The target is a sigma factor from Microbacteriaceae.

Target sequence: MLEGMVIDGLEIPDDGTTRVDRVGVLLGRIAEGDESAFARLYDLLSPRVFGLIVATVGDRAQSERVLQDVFLEVWRAAARFAPAGERGRPWVLAIAQRRAADAATA

Starting minibinder sequence: SLSSEQLRDVQRKLMRLIIKKGYSSDNLDESVKSAYETLQKDPEFAKYGISLDDFREVFESIYKNLQ

Folding the sequences together gives this model.
């Protein structure tokens, strides 16, 4: 089912109800070393994540470095994502919030 | 130089490539050149006109963080 979600083009598994955790599914694949899932997650979330970082950090060049660091941490840490107790989007955004806050105080 | 949007796209493509290929730290200069040549085959990347020197900076930043 979820393989077709982003590939099928017209499949929209989340119609405003949170029935499928699209980000959580991608995180599970990333934990198994799936670089295609990583690229899809990046495309899905990087605009939102970048906006959060810029709002916190301000400086564009620093914000681009923080964005890179966020997604590299997502890659390294995906195996620690616990789908039974967590949802994927908040999990990624928490990493972004922490790294942006750390960058803003440096 | 690259716009913020272009830089993000380069970072995405390069992160994916480094993760996939696993480039050797023993010959990092050759790894950088190999990645650059590989991405130049992608028309979206090629149109940015990024220099090898600027590309090397992005590559090394990502590669170091994945080690």
């Amino acid at each position: 089912m979820l393989e077709g979600m982003v590939i099928d083009g017209l499949e929209i598994p989340d119609d405003g109800t949170t029935r499928v955790d699209r980000v959580g599914v991608l995180l599970g694949r990333i934990a198994e070393g799936d670089e295609s899932a990583f690229a899809r997650l990046y495309d899905l979330l990087s605009p939102r994540v970048f906006g959060l970082i810029v709002a916190t950090v301000g400086d564009r060049a620093q914000s681009e470095r923080v964005l890179q660091d966020v997604f590299l941490e997502v890659w390294r840490a995906a195996a620690r994502f616990a789908p039974a107790g967590e949802r994927g989007r908040p999990w990624v955004l928490a990493i972004a919030q922490r790294r942006a806050a750390d960058a803003a105080t440096a | 130089s690259l716009s913020s949007e272009q830089l993000r796209d380069v970072q995405r493509k390069l992160m994916r490539l480094i993760i996939k290929k696993g480039y050797s730290s023993d010959n990092l200069d050759e790894s950088v050149k190999s990645a650059y040549e590989t991405l130049q085959k992608d028309p979206e990347f090629a149109k940015y006109g990024i220099s090898l020197d600027d590309f090397r900076e992005v590559f090394e930043s990502i590669y170091k963080n994945l080690q």

Every structure and binding effect described here comes from prediction, and none from measurement.

## Position 7

What happens with L7->F, in the binder's first helix? Predicted binding is stronger. Both side chains lie against target E64, and the larger ring may cover it better. Nearby contacts also rearrange, with binder R8 leaving target E64 and settling against Y42 and S46, so the benefit could be indirect. This variant becomes the reference, the best design so far, on which the next substitution is made.

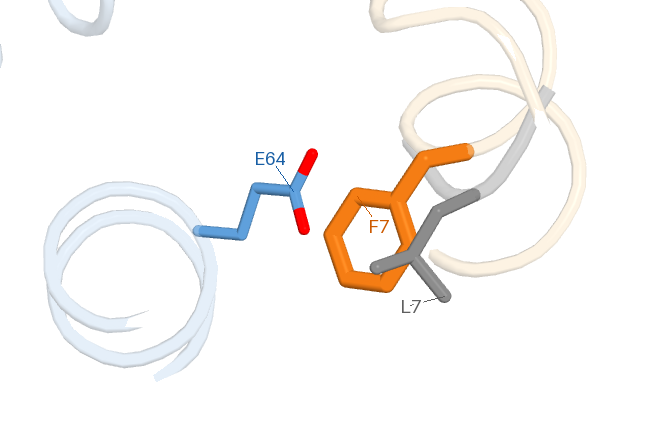
L7->F beside target E64, with the old side chain in gray, the new one in orange and the target in blue. These views use one predicted model apiece and draw its polar contacts as dashes; some don't hold up in repeat predictions, and the text doesn't count them.

## Position 66

Can methionine stand in for leucine in the binder's fourth helix? L66->M is disfavored by the calculation. Leucine rests on target L72, while methionine reaches both L72 and W75. However, binder I62 loses its contact with L72, and binder N65 its hydrogen bond to target D69. The extra reach may come at the neighbors' expense, and L66 stays.

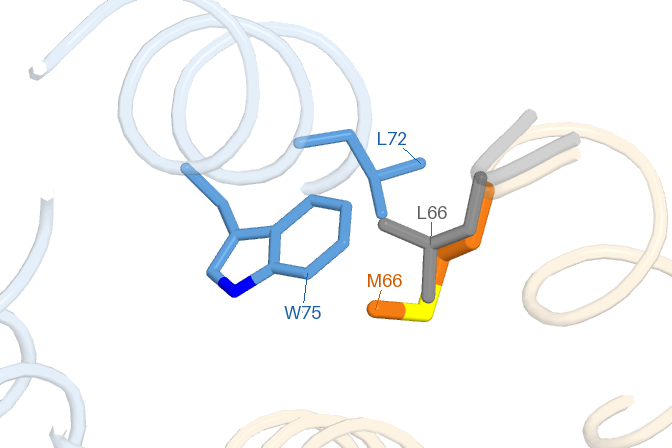
L66->M with target L72 and W75.

## Position 8

What if R8->A trims a long, charged side chain to a methyl group? The calculation strongly disfavors it. In the reference, this arginine lies along target Y42, S46 and L67, a span alanine cannot cover. Losing that surface is a plausible cause, but the variant cannot be placed reliably on the target, so its contacts are unknown. R8 is kept.

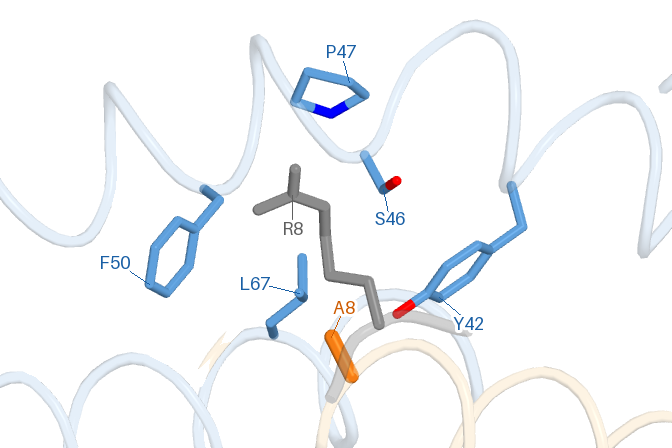
R8->A, overlaid on the reference pose, with target Y42, S46, P47, F50 and L67.

## Position 62

Does moving a single branch matter, as in I62->L? Predicted binding is much weaker. Isoleucine sits against target Q68 and L72, whereas the leucine variant yields no trustworthy arrangement of the complex. Since the two residues match in size and are both nonpolar, shape is the likely difference, though no contacts are available to confirm it. The reference retains I62.

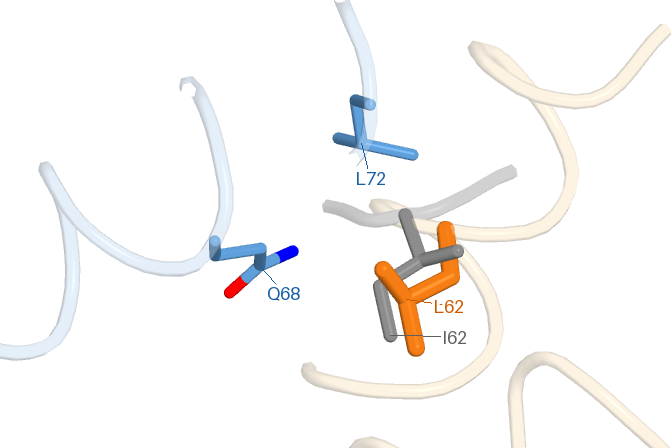
I62->L with target Q68 and L72.

## Position 65

How does a positive charge fare near the end of the fourth helix? With N65->K, the modelled interaction gets much stronger. Asparagine hydrogen-bonds to target D69 and R76 and touches L72. Lysine keeps the L72 contact and a backbone hydrogen bond with R76, forms a salt bridge with D69, and both lies against and hydrogen-bonds to Q68.

Lysine probably suits this spot because its hydrocarbon stem can cover the target's surface while its tip meets an opposite charge. K65 joins F7 in the reference.

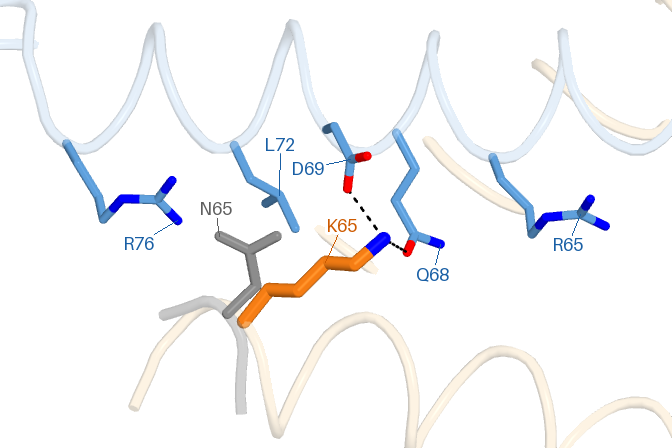
N65->K among target R65, Q68, D69, L72 and R76.

## Position 8 again

Would a sizeable nonpolar residue serve in place of arginine? R8->L is expected to reduce affinity sharply. Leucine preserves the contact and backbone hydrogen bond with target Y42 and picks up P47, but it loses S46 and L67. Taken with the alanine variant, this suggests that the site needs arginine's reach, and perhaps its charged end too. R8 remains.

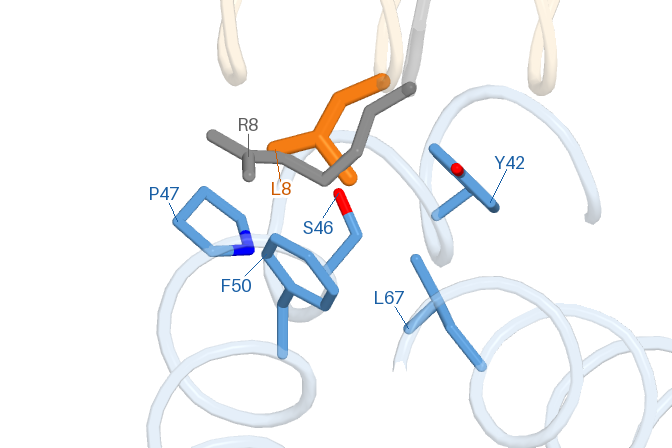
R8->L with target Y42, S46, P47, F50 and L67.

## Position 11

What does Q11->N do, keeping an amide in the first helix but shortening it by one carbon? The modelled interaction gets weaker. Glutamine nestles against target Y42 and Q68 and hydrogen-bonds to both, while asparagine retains only the bond to Q68. Those losses may contribute in this setting, although they do not establish that length itself is required. The reference is unchanged.

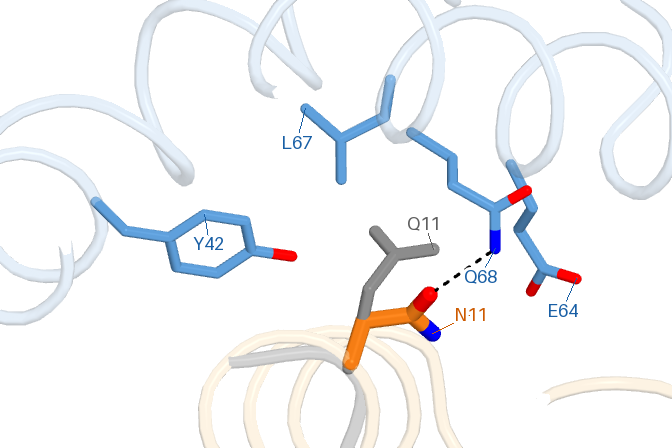
Q11->N near target Y42, E64, L67 and Q68.

## Position 15

One turn along the helix, how is M15->T received? It is heavily disfavored by the calculation. Methionine stretches across target F38, Y42, Q68 and L72, and threonine reaches only F38. A long, flexible, nonpolar chain can mold itself to this largely hydrophobic patch, much of which a short polar one probably leaves uncovered. M15 stays in place.

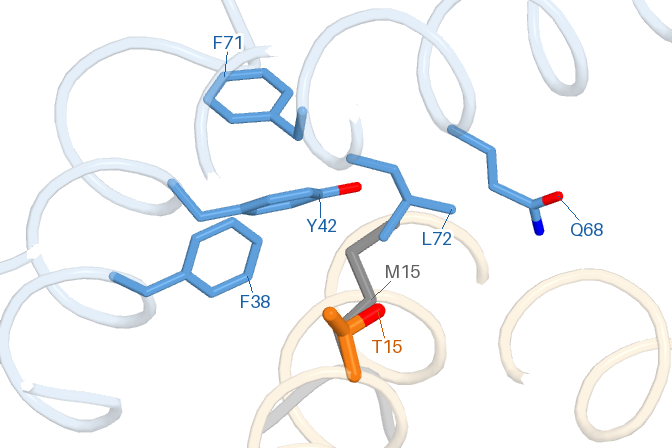
M15->T with target F38, Y42, Q68, F71 and L72.

## Position 66 again

Are the two isomers interchangeable in L66->I? The substitution is expected to reduce affinity greatly. Both residues touch target L72, and isoleucine even adds a backbone hydrogen bond with R76, while distant binder S4 loses contact with target F50. These contacts do not explain so large an effect. Branching next to the backbone may fit this helix end less well, and leucine is retained.

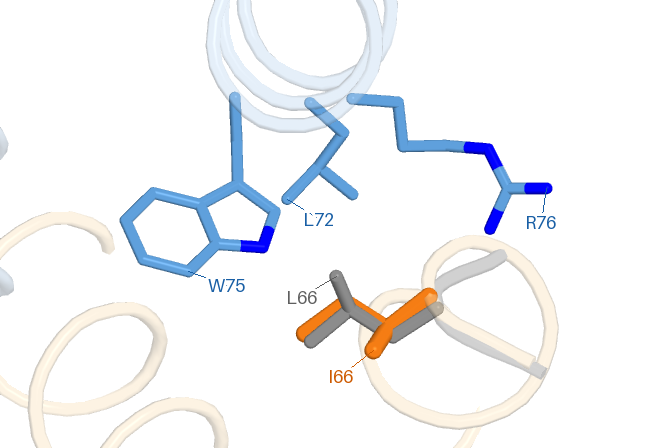
L66->I beside target L72, W75 and R76.

## Position 20

What follows when K20->S puts a small, neutral residue on the first helix? Predicted binding is weaker. Either side chain touches target E35, but neighboring binder I19 loses its own contact with that glutamate. Lysine's charge may also be useful beside an acidic residue, even though no salt bridge is modelled. The reference keeps K20.

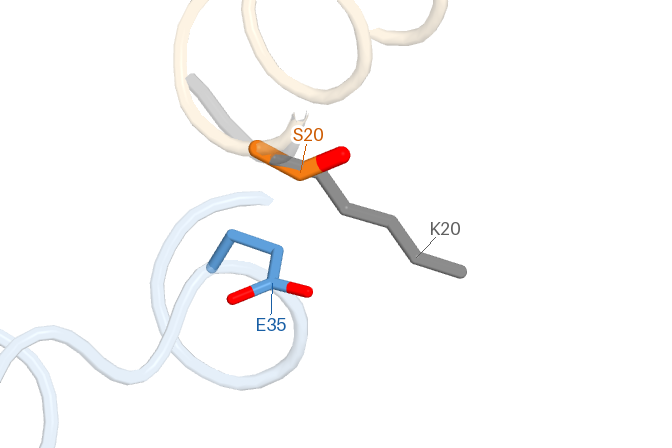
K20->S next to target E35.

## Position 19

Threonine branches as isoleucine does, so what comes of I19->T? The calculation disfavors it by a wide margin. Isoleucine fits against target E35, F38 and W75, and a smaller side chain bearing a hydroxyl is presumably a poor partner for the two aromatic rings. The variant's placement is too uncertain to check that idea. I19 is kept.

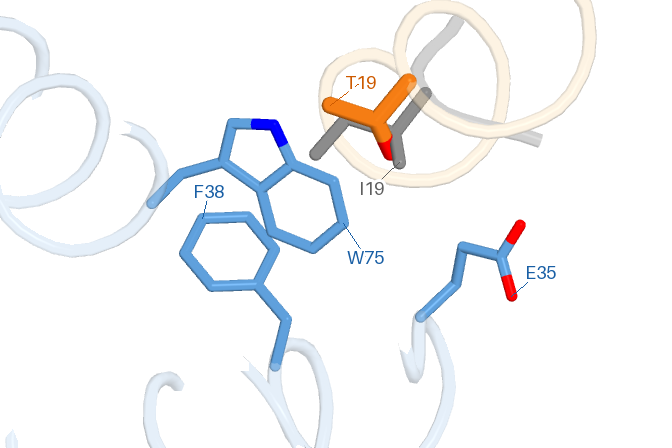
I19->T with target E35, F38 and W75.

## Alanine at position 66

How much does side-chain bulk count so near the binder's end? With L66->A, the modelled interaction becomes far weaker. Alanine only grazes target L72 and R76, where leucine rests squarely on L72, and an added contact between binder K65 and target D69 does not compensate. Alongside methionine and isoleucine, this points to a preference for leucine's particular size and shape, so L66 stays.

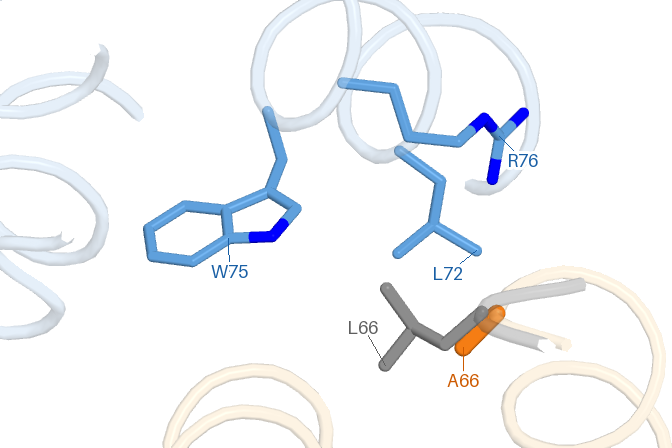
L66->A with target L72, W75 and R76.

## Position 16

What about exchanging a charged residue for a hydrophobic one, with R16->I? This is expected to enhance affinity. Arginine runs along target E35, S36 and A39, hydrogen-bonding to S36. Isoleucine gives up E35 and S36, keeps A39 and gains F38.

Binder M15 and I19 already touch that ring, so isoleucine plausibly extends a nonpolar cluster worth more than the lost hydrogen bond. Contacts also shift near the binder's N-terminus and may play a part. The reference now carries F7, I16 and K65.

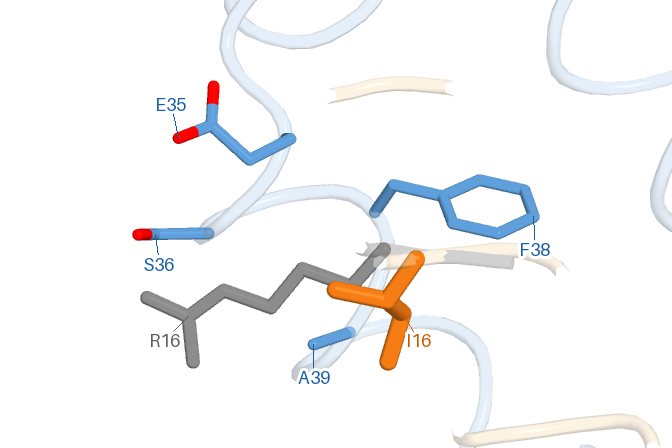
R16->I among target E35, S36, F38 and A39.

## Position 11 again

Does Q11->N behave differently on this updated reference? Predicted binding is again weaker, this time by a lot. Here glutamine hydrogen-bonds to target Q68 and the backbone of E64, whereas asparagine bonds to Q68 and Y42. Binder S4 also loses its contacts with target R60 and E64 as other contacts form nearby. These exchanges do not clearly account for the size of the effect. Q11 remains.

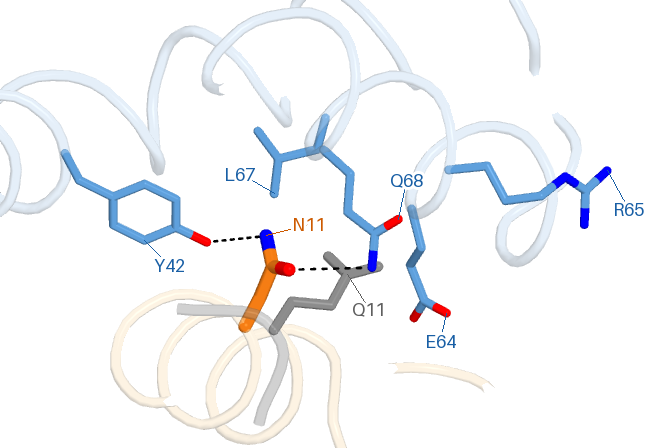
Q11->N with target Y42, E64, R65, L67 and Q68.

## Position 19 again

With both an acid and aromatic rings nearby, how does I19->R fare? It is expected to reduce affinity. Arginine holds on to target W75 but loses isoleucine's contacts with F38 and E35, forming no salt bridge with the latter. Like the threonine variant, it suggests that this position needs compact nonpolar bulk. The reference stays as it is.

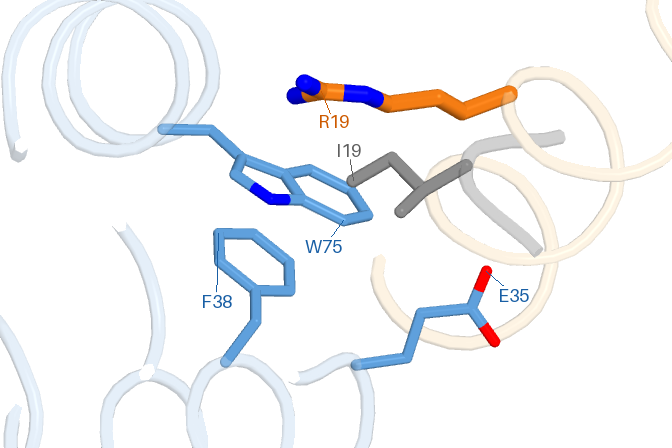
I19->R beside target E35, F38 and W75.

## Aspartate at position 11

What does a negative charge do in Q11->D? Predicted binding is about the same. Aspartate gives up glutamine's hydrogen bond to the backbone of target E64, but it lies against Y42 and Q68 and hydrogen-bonds to both. It is as short as asparagine, so length alone cannot explain the results here. Its close packing with those two residues, absent from both asparagine variants, may make up the difference. The substitution is not carried forward.

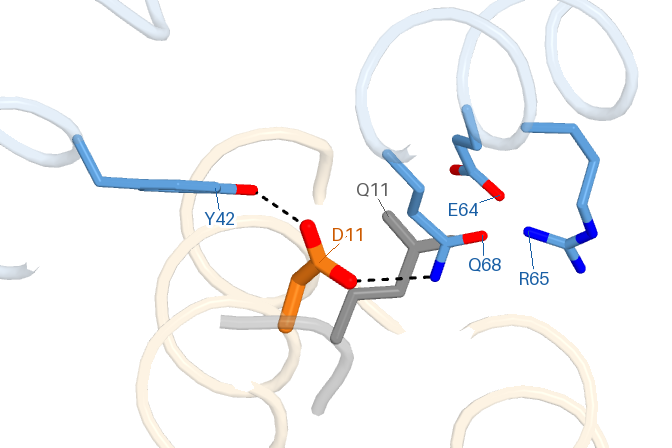
Q11->D with target Y42, E64, R65 and Q68.

## What this target wants from a binder

The best design combines L7->F, R16->I and N65->K. Its predicted binding is much stronger than that of the starting design, and its interface is modelled with confidence.

Final sequence: SLSSEQFRDVQRKLMILIIKKGYSSDNLDESVKSAYETLQKDPEFAKYGISLDDFREVFESIYKKLQ

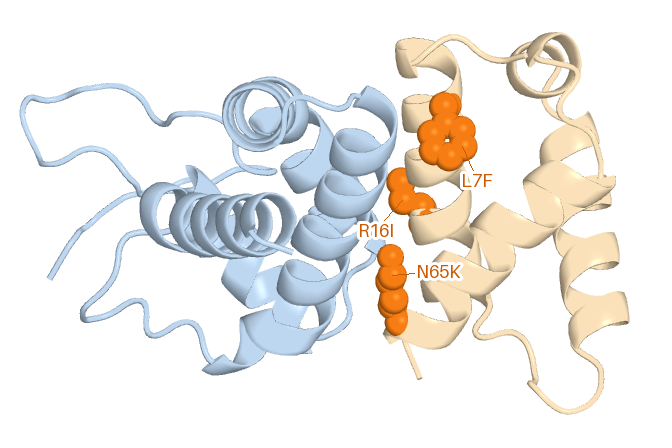
The whole final complex, with the target in pale blue, the binder in pale orange and the side chains that differ from the start as orange spheres.

The predictions favor a binder whose first and fourth helices cover the hydrophobic surface around target F38, Y42, L72 and W75. Methionine at binder position 15, isoleucines at 16, 19 and 62, and leucine at 66 supply that cover.

Around this core, they favor lysine at binder position 65 to pair with target D69, arginine at 8 to reach target L67, phenylalanine at 7 against target E64, and lysine at 20 beside target E35. Position 11 accepts glutamine or aspartate as a partner for target Q68. Binder R12 forms a salt bridge with target D43, although no variant tests its worth.

The calculations argue against shrinking binder positions 8, 15, 20 or 66, placing a polar or charged residue at 19, or using asparagine at 11. They also disfavor seemingly mild substitutions, namely leucine at 62 and isoleucine or methionine at 66, where the exact shape of the nonpolar side chain appears to matter.